# Editing an antibody against a DUF559 protein

The target is a DUF559 domain-containing protein from Alphaproteobacteria. The binding site is a largely helical surface near its C-terminus, bordered by strands and loops.

Target sequence: MPRQRPPDPPVTRARRLRQSASYPETRAWQTLRRLRAHGFPVRRQHPLAGYTVDFAIARARLVIEVDGPAHQGETQQMEDAARDRALEARGWQVLRVDTETACDADALWALVCERLGL

Starting antibody Fv: VH: EVQLVESGGGLVKPGGSLRLSCAASGFTISDDAMNWVRQAPGKGLEWVGRIRPKNLGSPTDYAAPVKGRFTISRDDSKNTLYLQMNSLKSEDTAVYYCTTVTFSVSSGELTAYWGQGTLVTVSS VL: QSVLTQPPSVSGAPGQRVTISCTGSSSNTVDIDLVYWYQQLPGTAPKLIIYGSKHRASGVPDRFSASKSGPSASLAITGLQAEDEADYYCQSLDLSLGGNIVFGTGTKVTVL

The two are predicted to dock like this:
């Protein structure tokens, strides 16, 4: 029987996180990457203030977070509020979207364009 | 509860000036683009201008008919939007609305907020 | 400057379907993927009913729908009811140089 191959070499942590992004985050990325053409480069899985945020738009100091159904619990909402306050203390605003919005390209595009004043 | 309340409308002669206010409550107006939209009696909606979020440096944009005559500003400490209207013309007669579209955390959707409007009449 | 053209009026009997078109000019720079629809009842401020070309705002009945095809957007009202009698406006953004807001010319819906 052939020997099992060793696992692939590790990728950088940020690259690995981008490669393992959820389906809703991948759908949101397809919409949000359009912002580069309008002068707003977007970073995925970006380290910020001791957290890893789903998307960061540094020019606008804006974080976009895709929240799944698990974000509806009271404990998770308190943790999200604490994270948002920490980011806001550093001058960032947090925009949280649910998975339905993240997967709706036109809805997400409308939302982010309104937030950016485009 | 989000509210937008316009005030400062009234009768003014051509060439005159008027300052409209839009007091906001229930959200922070510096976080969103804020718009002025007008509607002449019996006519459609017409965008007047906007001020963009503070995080972008609060730039303003104006429709061509008002550029150079109207100025939009925001007082973040009072959570209030302003429209300074100079060199008023009869064609500026309209109900003036302040409005914004923002993300509603409770619904997870875009929500539009409009004030009740304030009437500006420019007449001799 | 960009123009969004709507029919001045449409009418239908209760229970019927009406549609409202929203079409940019031949030199149109508005983003058809950024269409909003507003309902304005007599004597009131406009109310958002559709955003993101097809997404109903909270509390809007599913008899309101919207679509896009080529340079045009369309609002449809099925099962027409008396309370649907209002003015309807499309709105989009011209994204060149930061984008001006552009409203459609408006459509009066009459319920016969």
């Amino acid at each position: 029987m052939p020997r099992q191959r060793p696992p692939d070499p590790p990728v950088t942590r940020a690259r690995r996180l981008r490669q393992s992004a959820s389906y809703p985050e991948t759908r949101a990325w397809q919409t949000l990457r359009r912002l580069r053409a309008h002068g707003f480069p977007v970073r995925r899985q970006h380290p910020l203030a001791g957290y890893t945020v789903d998307f960061a738009i540094a020019r606008a100091r804006l974080v976009i977070e895709v929240d799944g159904p698990a974000h509806q619990g009271e404990t998770q909402q308190m943790e999200d509020a604490a994270r948002d306050r920490a980011l806001e203390a550093r001058g960032w605003q947090v925009l949280r979207v649910d998975t339905e919005t993240a997967c709706d390209a036109d809805a997400l595009w409308a939302l982010v364009c309104e937030r950016l004043g485009l | 509860e989000v509210q937008l309340v316009e005030s400062g409308g009234g009768l003014v002669k051509p060439g005159g000036s008027l300052r409209l206010s839009c007091a906001a409550s229930g959200f922070t107006i510096s976080d969103d683009a804020m718009n002025w939209v007008r509607q002449a009696p019996g006519k459609g909606l017409e965008w007047v201008g906007r001020i963009r979020p503070k995080n972008l440096g609060s730039p303003t944009d104006y429709a061509a008919p008002v550029k150079g005559r109207f100025t939009i500003s925001r007082d973040d400490s009072k959570n209030t939007l302003y429209l300074q209207m100079n060199s008023l013309k009869s064609e500026d007669t309209a109900v003036y609305y302040c409005t914004t579209v923002t993300f509603s955390v409770s619904s997870g959707e875009l929500t539009a907020y409009w004030g009740q409007g304030t009437l500006v009449t420019v007449s001799s | 400057q960009s123009v969004l053209t709507q029919p001045p009026s449409v009418s239908g009997a209760p229970g019927q379907r009406v549609t409202i078109s929203c079409t940019g000019s031949s030199s149109n720079t508005v983003d058809i993927d950024l269409v909003y629809w507003y309902q304005q009842l007599p004597g009131t401020a406009p109310k958002l009913i559709i955003y993101g070309s097809k997404h109903r705002a909270s509390g809007v009945p599913d008899r309101f729908s919207a679509s896009k095809s080529g340079p045009s957007a369309s609002l449809a009202i099925t099962g027409l009811q008396a309370e649907d009698e209002a003015d309807y406006y499309c709105q989009s953004l011209d994204l060149s140089l930061g984008g001006n807001i552009v409203f459609g010319t408006g459509t009066k819906v009459t319920v016969l």

Every structure and binding outcome here is a computer prediction, with nothing measured. Numbering is sequential along each chain. Antibody residues are marked heavy or light, and unmarked residues belong to the target. Each step edits the incumbent, the best design so far, and is judged against it.

## Step 1: heavy F103L and light G52T

Heavy F103, in CDR-H3, rests against the target's L95 and L111, while light G52, in CDR-L2, grazes D106 and A110. Is a variant with leucine and threonine in their respective places an improvement?

No, it is predicted to be a large step backward, and the starting design stays. The variant cannot be placed reliably on the target, so its contacts are unknown. Leucine may cover the hydrophobic patch less well than a ring, or threonine may crowd a tight spot.

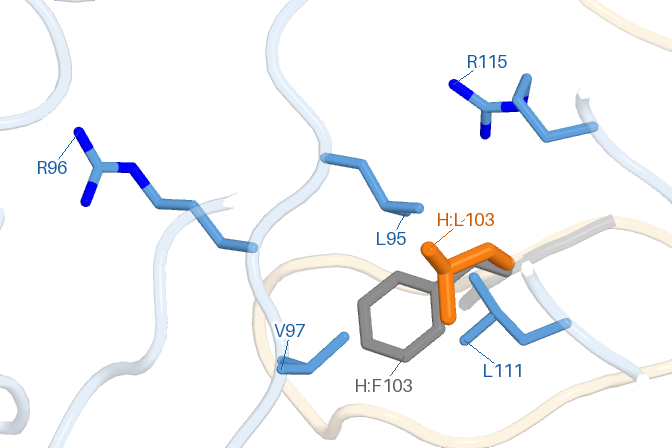
Heavy F103L is laid onto the earlier pose near target L95 and L111, with the old side chain gray, the new one orange and target residues blue. Only one of the repeated predictions is pictured each time, with dashes for its possible hydrogen bonds; the text counts only contacts that most of the models share.

## Step 2: heavy T102I and heavy F103Y

Heavy T102 has no lasting contact with the target, while neighboring heavy F103 lies on L95 and L111. Does changing them to isoleucine and tyrosine help, hurt or make no difference?

It helps predicted binding, and both edits are kept. The tyrosine holds the same two leucines, and the isoleucine finds no steady partner. An aromatic ring seems to suit this patch, but the unchanged contacts do not explain the gain.

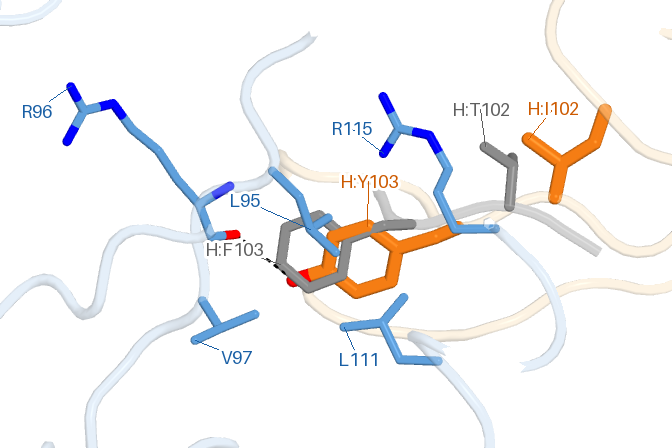
Heavy F103Y and T102I are shown with target L95, L111 and R115.

## Step 3: heavy G108D and light Y36T

Heavy G108, in CDR-H3, brushes T101. Light Y36, in CDR-L1, lies against E114 and hydrogen-bonds to it. Is this pair of edits affinity-enhancing, affinity-reducing or neutral?

It is affinity-reducing in the model, so neither edit is kept. Heavy D108 hydrogen-bonds to T101 but brings its negative charge close to D98, and the short light T36 no longer reaches E114. Other contacts shift too, with light D31 losing a salt bridge to R34. Charge repulsion and the missing tyrosine are both plausible costs.

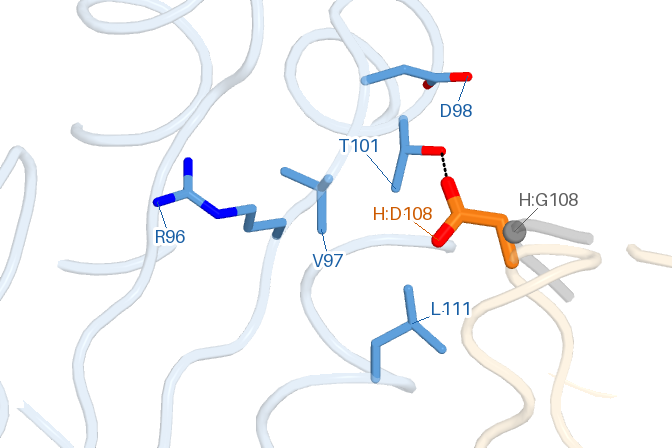
Heavy G108D is shown with target D98 and T101.

## Step 4: light D33L

Light D33, in CDR-L1, forms a salt bridge with R34 but also sits near the acidic D106. Does an uncharged leucine here enhance binding?

No, it reduces predicted binding, and the aspartate stays. Leucine only skims R34, D106 and W109, and light D31 also loses its salt bridge to R34. The attraction to R34 probably outweighs any repulsion from D106.

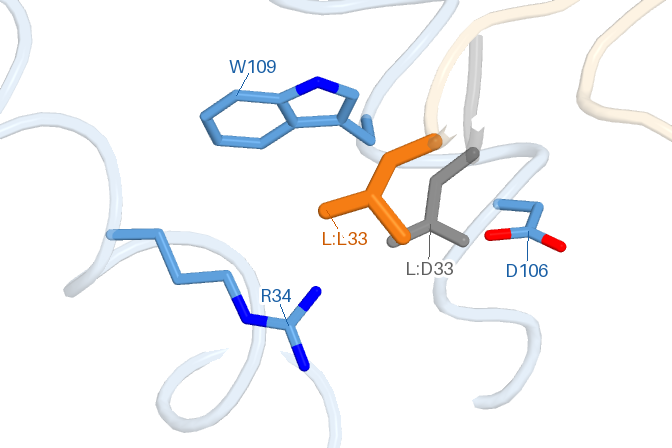
Light D33L is shown with target R34, D106 and W109.

## Step 5: light L34S

Light L34, in CDR-L1, presses against W109, A110 and C113 on a target helix. Would a variant with serine here outcompete the incumbent?

Yes, the prediction suggests it would, and it becomes the incumbent. Serine hydrogen-bonds to the backbone of D106 and nestles against D106 and W109. Several heavy-chain contacts rearrange as well. A small polar side chain may let the loop settle better on this helix, trading hydrophobic bulk for a hydrogen bond.

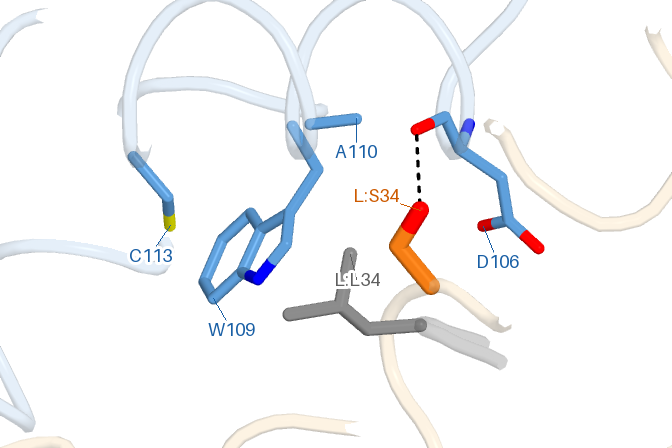
Light L34S is shown with target D106, W109, A110 and C113.

## Step 6: heavy N55R and heavy S107R

Heavy N55, in CDR-H2, now only just reaches Q93, and heavy S107, in CDR-H3, has no consistent partner. Is a variant with arginine at both positions going to bind worse?

No, it is predicted to bind better, and both edits carry forward. Heavy R55 lies against Q93 and hydrogen-bonds to it and to the backbones of A60 and R115. Heavy R107 makes no stable contact. Arginine's reach and multiple hydrogen-bond donors make heavy R55 an appealing explanation, but the two edits are not tested apart.

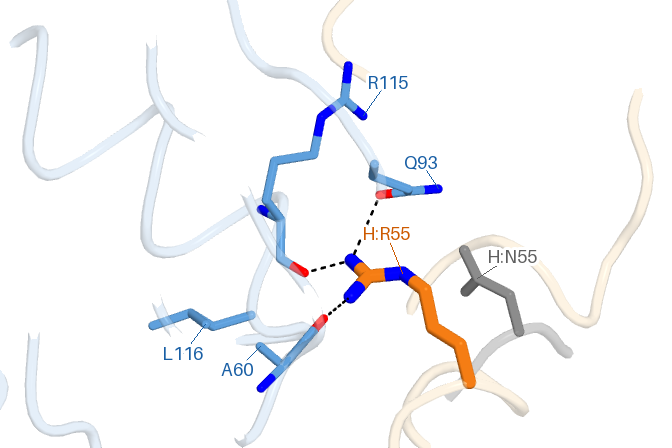
Heavy N55R is shown with target A60, Q93, R115 and L116.

## Step 7: heavy R50M and light L93I

Heavy R50, in CDR-H2, touches the target's last residue, L118. Light L93, in CDR-L3, touches both C113 and L118. Are methionine and isoleucine an improvement over the incumbent?

No, predicted binding falls back, and both are dropped. Heavy M50 merely grazes G117, while light I93 keeps L118 and exchanges C113 for H38. Farther off, heavy Y103 loses its contact with L95 and its backbone hydrogen bond to E114. Repacking around the target's terminus may disturb the seating of CDR-H3.

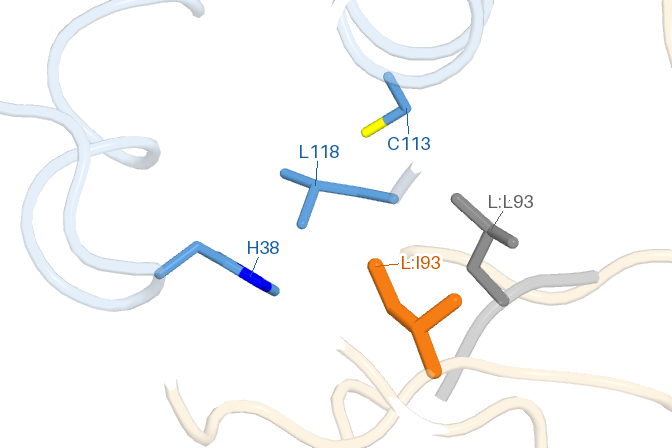
Light L93I is shown with target H38, C113 and L118.

## Step 8: heavy P53I

Heavy P53, in CDR-H2, sits against G117. Does isoleucine here rate as helpful, harmful or neutral?

It rates as harmful to modelled binding, so proline remains. Isoleucine makes only glancing contact with R115 and G117. Nearby, heavy R55 gives up its hydrogen bonds to Q93 and the R115 backbone, gaining one to the G91 backbone. Proline's rigid ring probably shapes the loop that aims this arginine.

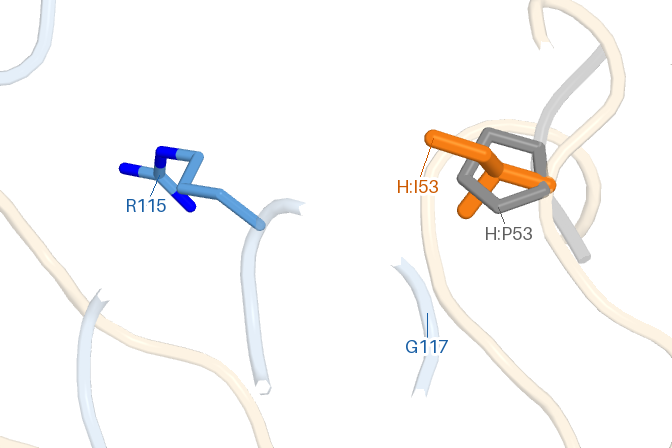
Heavy P53I is shown with target R115 and G117.

## Step 9: light S34V and light G52N

Light S34 hydrogen-bonds to the D106 backbone and rests on D106 and W109. Light G52 brushes D106, A107 and A110. Should valine and asparagine be classed as enhancing affinity, reducing it or leaving it alone?

They sharply reduce predicted affinity, and the incumbent stands. Light V34 touches D106, W109 and A110, but its side chain cannot hydrogen-bond. Light N52 leans on A107, and heavy Y103 again loses L95 and its backbone bond to E114. The missing hydroxyl may matter, as may crowding: both variants that replace light G52 fare much worse, though each carries a second edit.

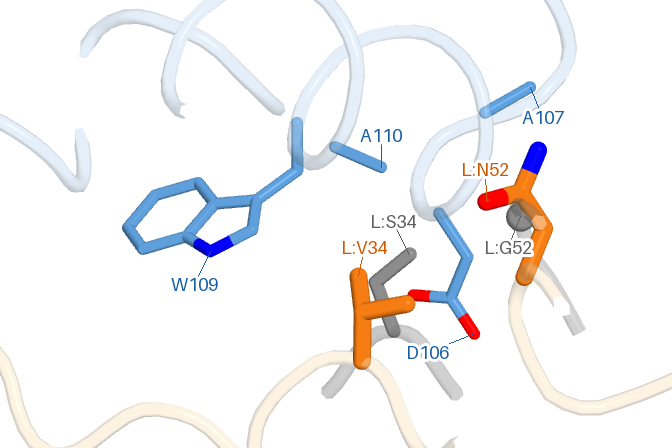
Light S34V and G52N are shown with target D106, A107, W109 and A110.

## Step 10: heavy R55Q and heavy I102R

Heavy R55 hydrogen-bonds to Q93 and the backbones of A60 and R115, while heavy I102 just skims E114. Do glutamine and arginine, respectively, enhance binding?

No, they greatly weaken computed binding and are discarded. Heavy Q55 bonds to Q93 and the backbones of A60, R61 and G91, but no longer to R115. Heavy R102 finds no steady partner, and adjacent heavy Y103 loses its hold on E114. Glutamine still makes plenty of hydrogen bonds, so the cost may lie in the lost link to R115 or in a disturbed CDR-H3.

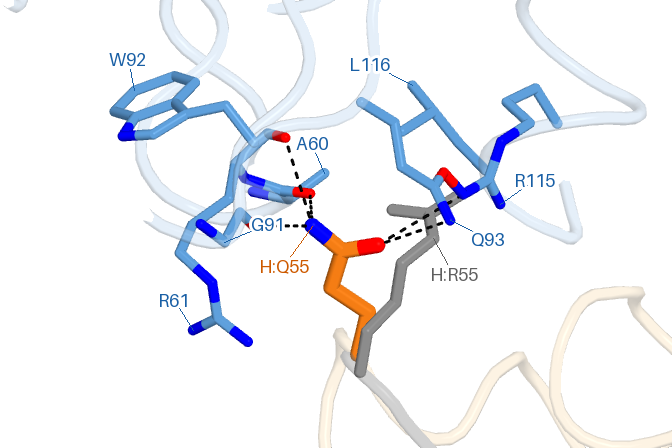
Heavy R55Q is shown with target A60, R61, G91, Q93 and R115.

## Step 11: light D33L

In the current incumbent, light D33 still pairs with R34. Would the leucine variant outcompete it in this setting?

No, it would be expected to lose, and the aspartate is retained. Leucine now sits against R34 and W109, but the salt bridge is gone and heavy Y103 loses its contacts with E114. The same result in two backgrounds suggests that nonpolar contact cannot replace this charge pair.

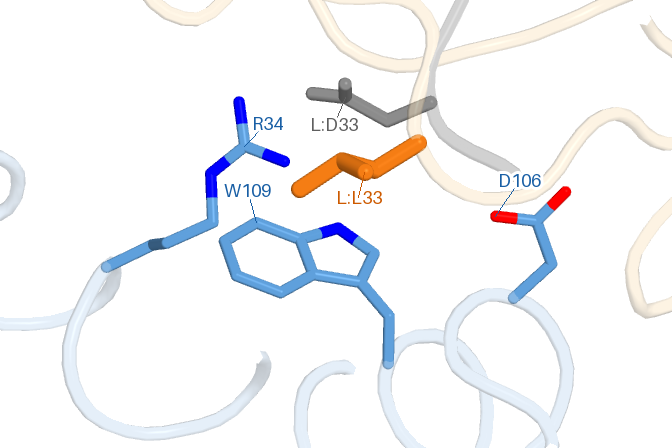
Light D33L is shown beside target R34, D106 and W109.

## Step 12: heavy V101E

Heavy V101, in CDR-H3, makes only faint contact with E114. Is glutamate here going to make binding worse?

Yes, far worse by prediction, so valine stays. No dependable bound structure emerges. A likely cause is the new negative charge beside the acidic E114, which would make even a lightly touching position sensitive to chemistry.

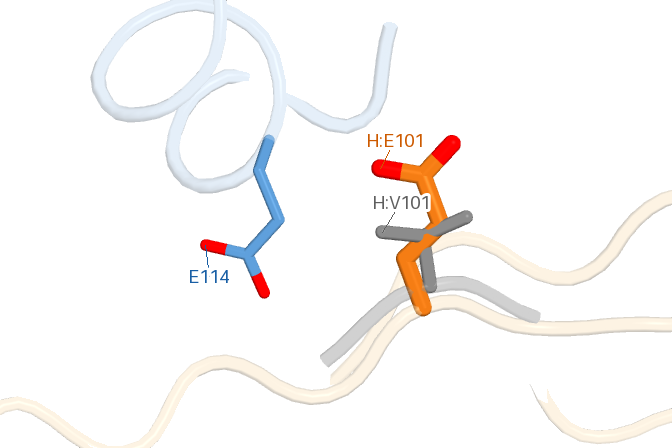
Heavy V101E is laid onto the earlier pose beside target E114.

## Step 13: heavy R55Y and heavy L56I

Heavy R55 links Q93 with the backbones of A60 and R115, and heavy L56 lies against A60 and L116. Do tyrosine and isoleucine improve on the incumbent?

No, they are a predicted setback, and neither is adopted. Tyrosine touches Q93 and bonds to the R115 backbone, but the hydrogen bonds to A60 and Q93 disappear. Isoleucine keeps A60 and loses L116. These losses may outweigh gains elsewhere, which include a salt bridge from heavy D32 to R115.

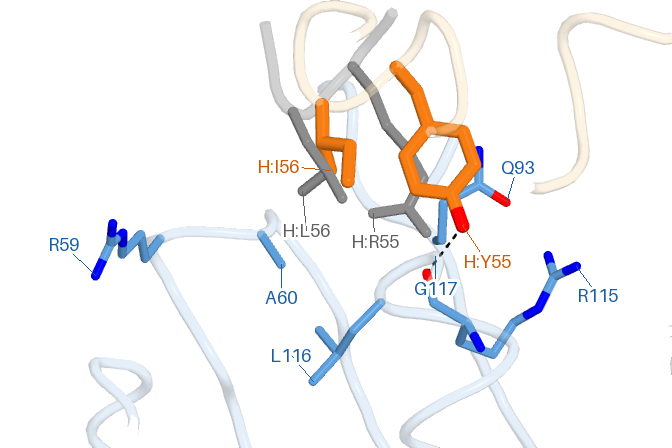
Heavy R55Y and L56I are shown with target A60, Q93, R115 and L116.

## Step 14: heavy D32H and heavy G108R

Heavy D32, in CDR-H1, sits close to the like-charged E114, and heavy G108 has no lasting contact. Do histidine and arginine, respectively, help, hurt or change nothing?

They help modelled binding, and both are kept. Heavy H32 hydrogen-bonds to E114, and heavy R108 forms salt bridges with D98 and E100. Heavy Y103 shifts from L95 toward A110, heavy V105 meets L111, and heavy R50 and R52 let go of L118. Both edits appear to suit the target's acidic surface, and neither can be credited alone.

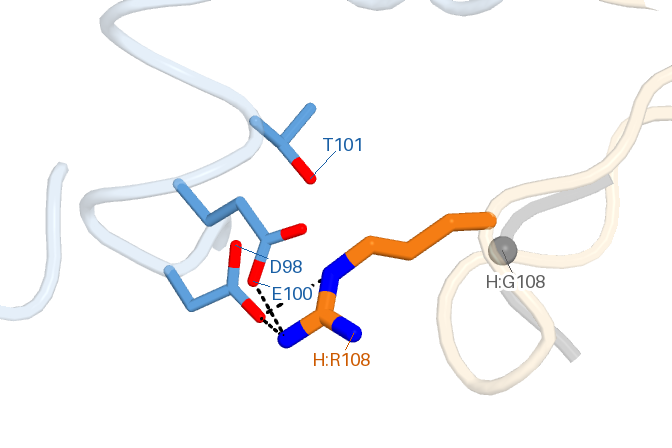
Heavy G108R is shown with target D98, E100 and T101, with the old binder laid onto the new pose.

## The resulting design

The best design is the incumbent after step 14. It carries heavy D32H, N55R, T102I, F103Y, S107R and G108R, plus light L34S. It is predicted to bind far better than the start, with a confidently modelled interface.

Final sequence: VH: EVQLVESGGGLVKPGGSLRLSCAASGFTISDHAMNWVRQAPGKGLEWVGRIRPKRLGSPTDYAAPVKGRFTISRDDSKNTLYLQMNSLKSEDTAVYYCTTVIYSVSRRELTAYWGQGTLVTVSS VL: QSVLTQPPSVSGAPGQRVTISCTGSSSNTVDIDSVYWYQQLPGTAPKLIIYGSKHRASGVPDRFSASKSGPSASLAITGLQAEDEADYYCQSLDLSLGGNIVFGTGTKVTVL

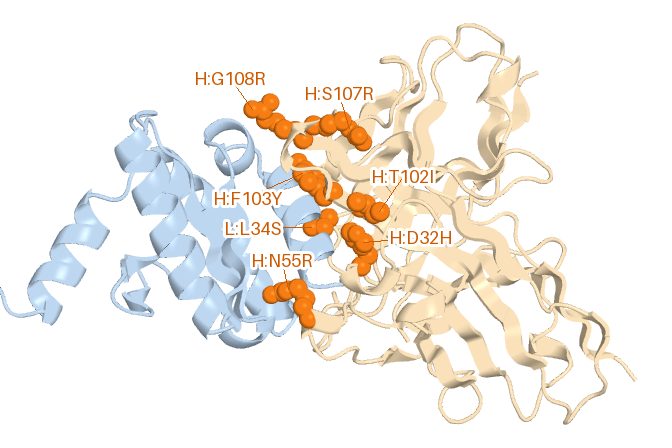
The final complex shows the target in pale blue and the binder in pale orange, with side chains that differ from the start as orange spheres.

## What this target wants from a binder

The predictions favor a hydrophobic center with well-matched polar contacts around it. At the center, they favor an aromatic ring at heavy 103, lying on A110, L111 and E114. Around it, they favor a hydrogen-bond donor at heavy 32 for E114, a positive charge at heavy 108 for D98 and E100, and a long donor such as arginine at heavy 55 for Q93 and the nearby backbone. These preferences all come from paired edits, as does the case for keeping heavy R50 and L56 and light Y36 and L93.

Single edits give firmer support for a small polar serine at light 34 beside W109, an aspartate at light 33 near R34, and proline at heavy 53. The predictions argue against placing acidic side chains near E114 or D98 and, more tentatively, against replacing the glycine at light 52.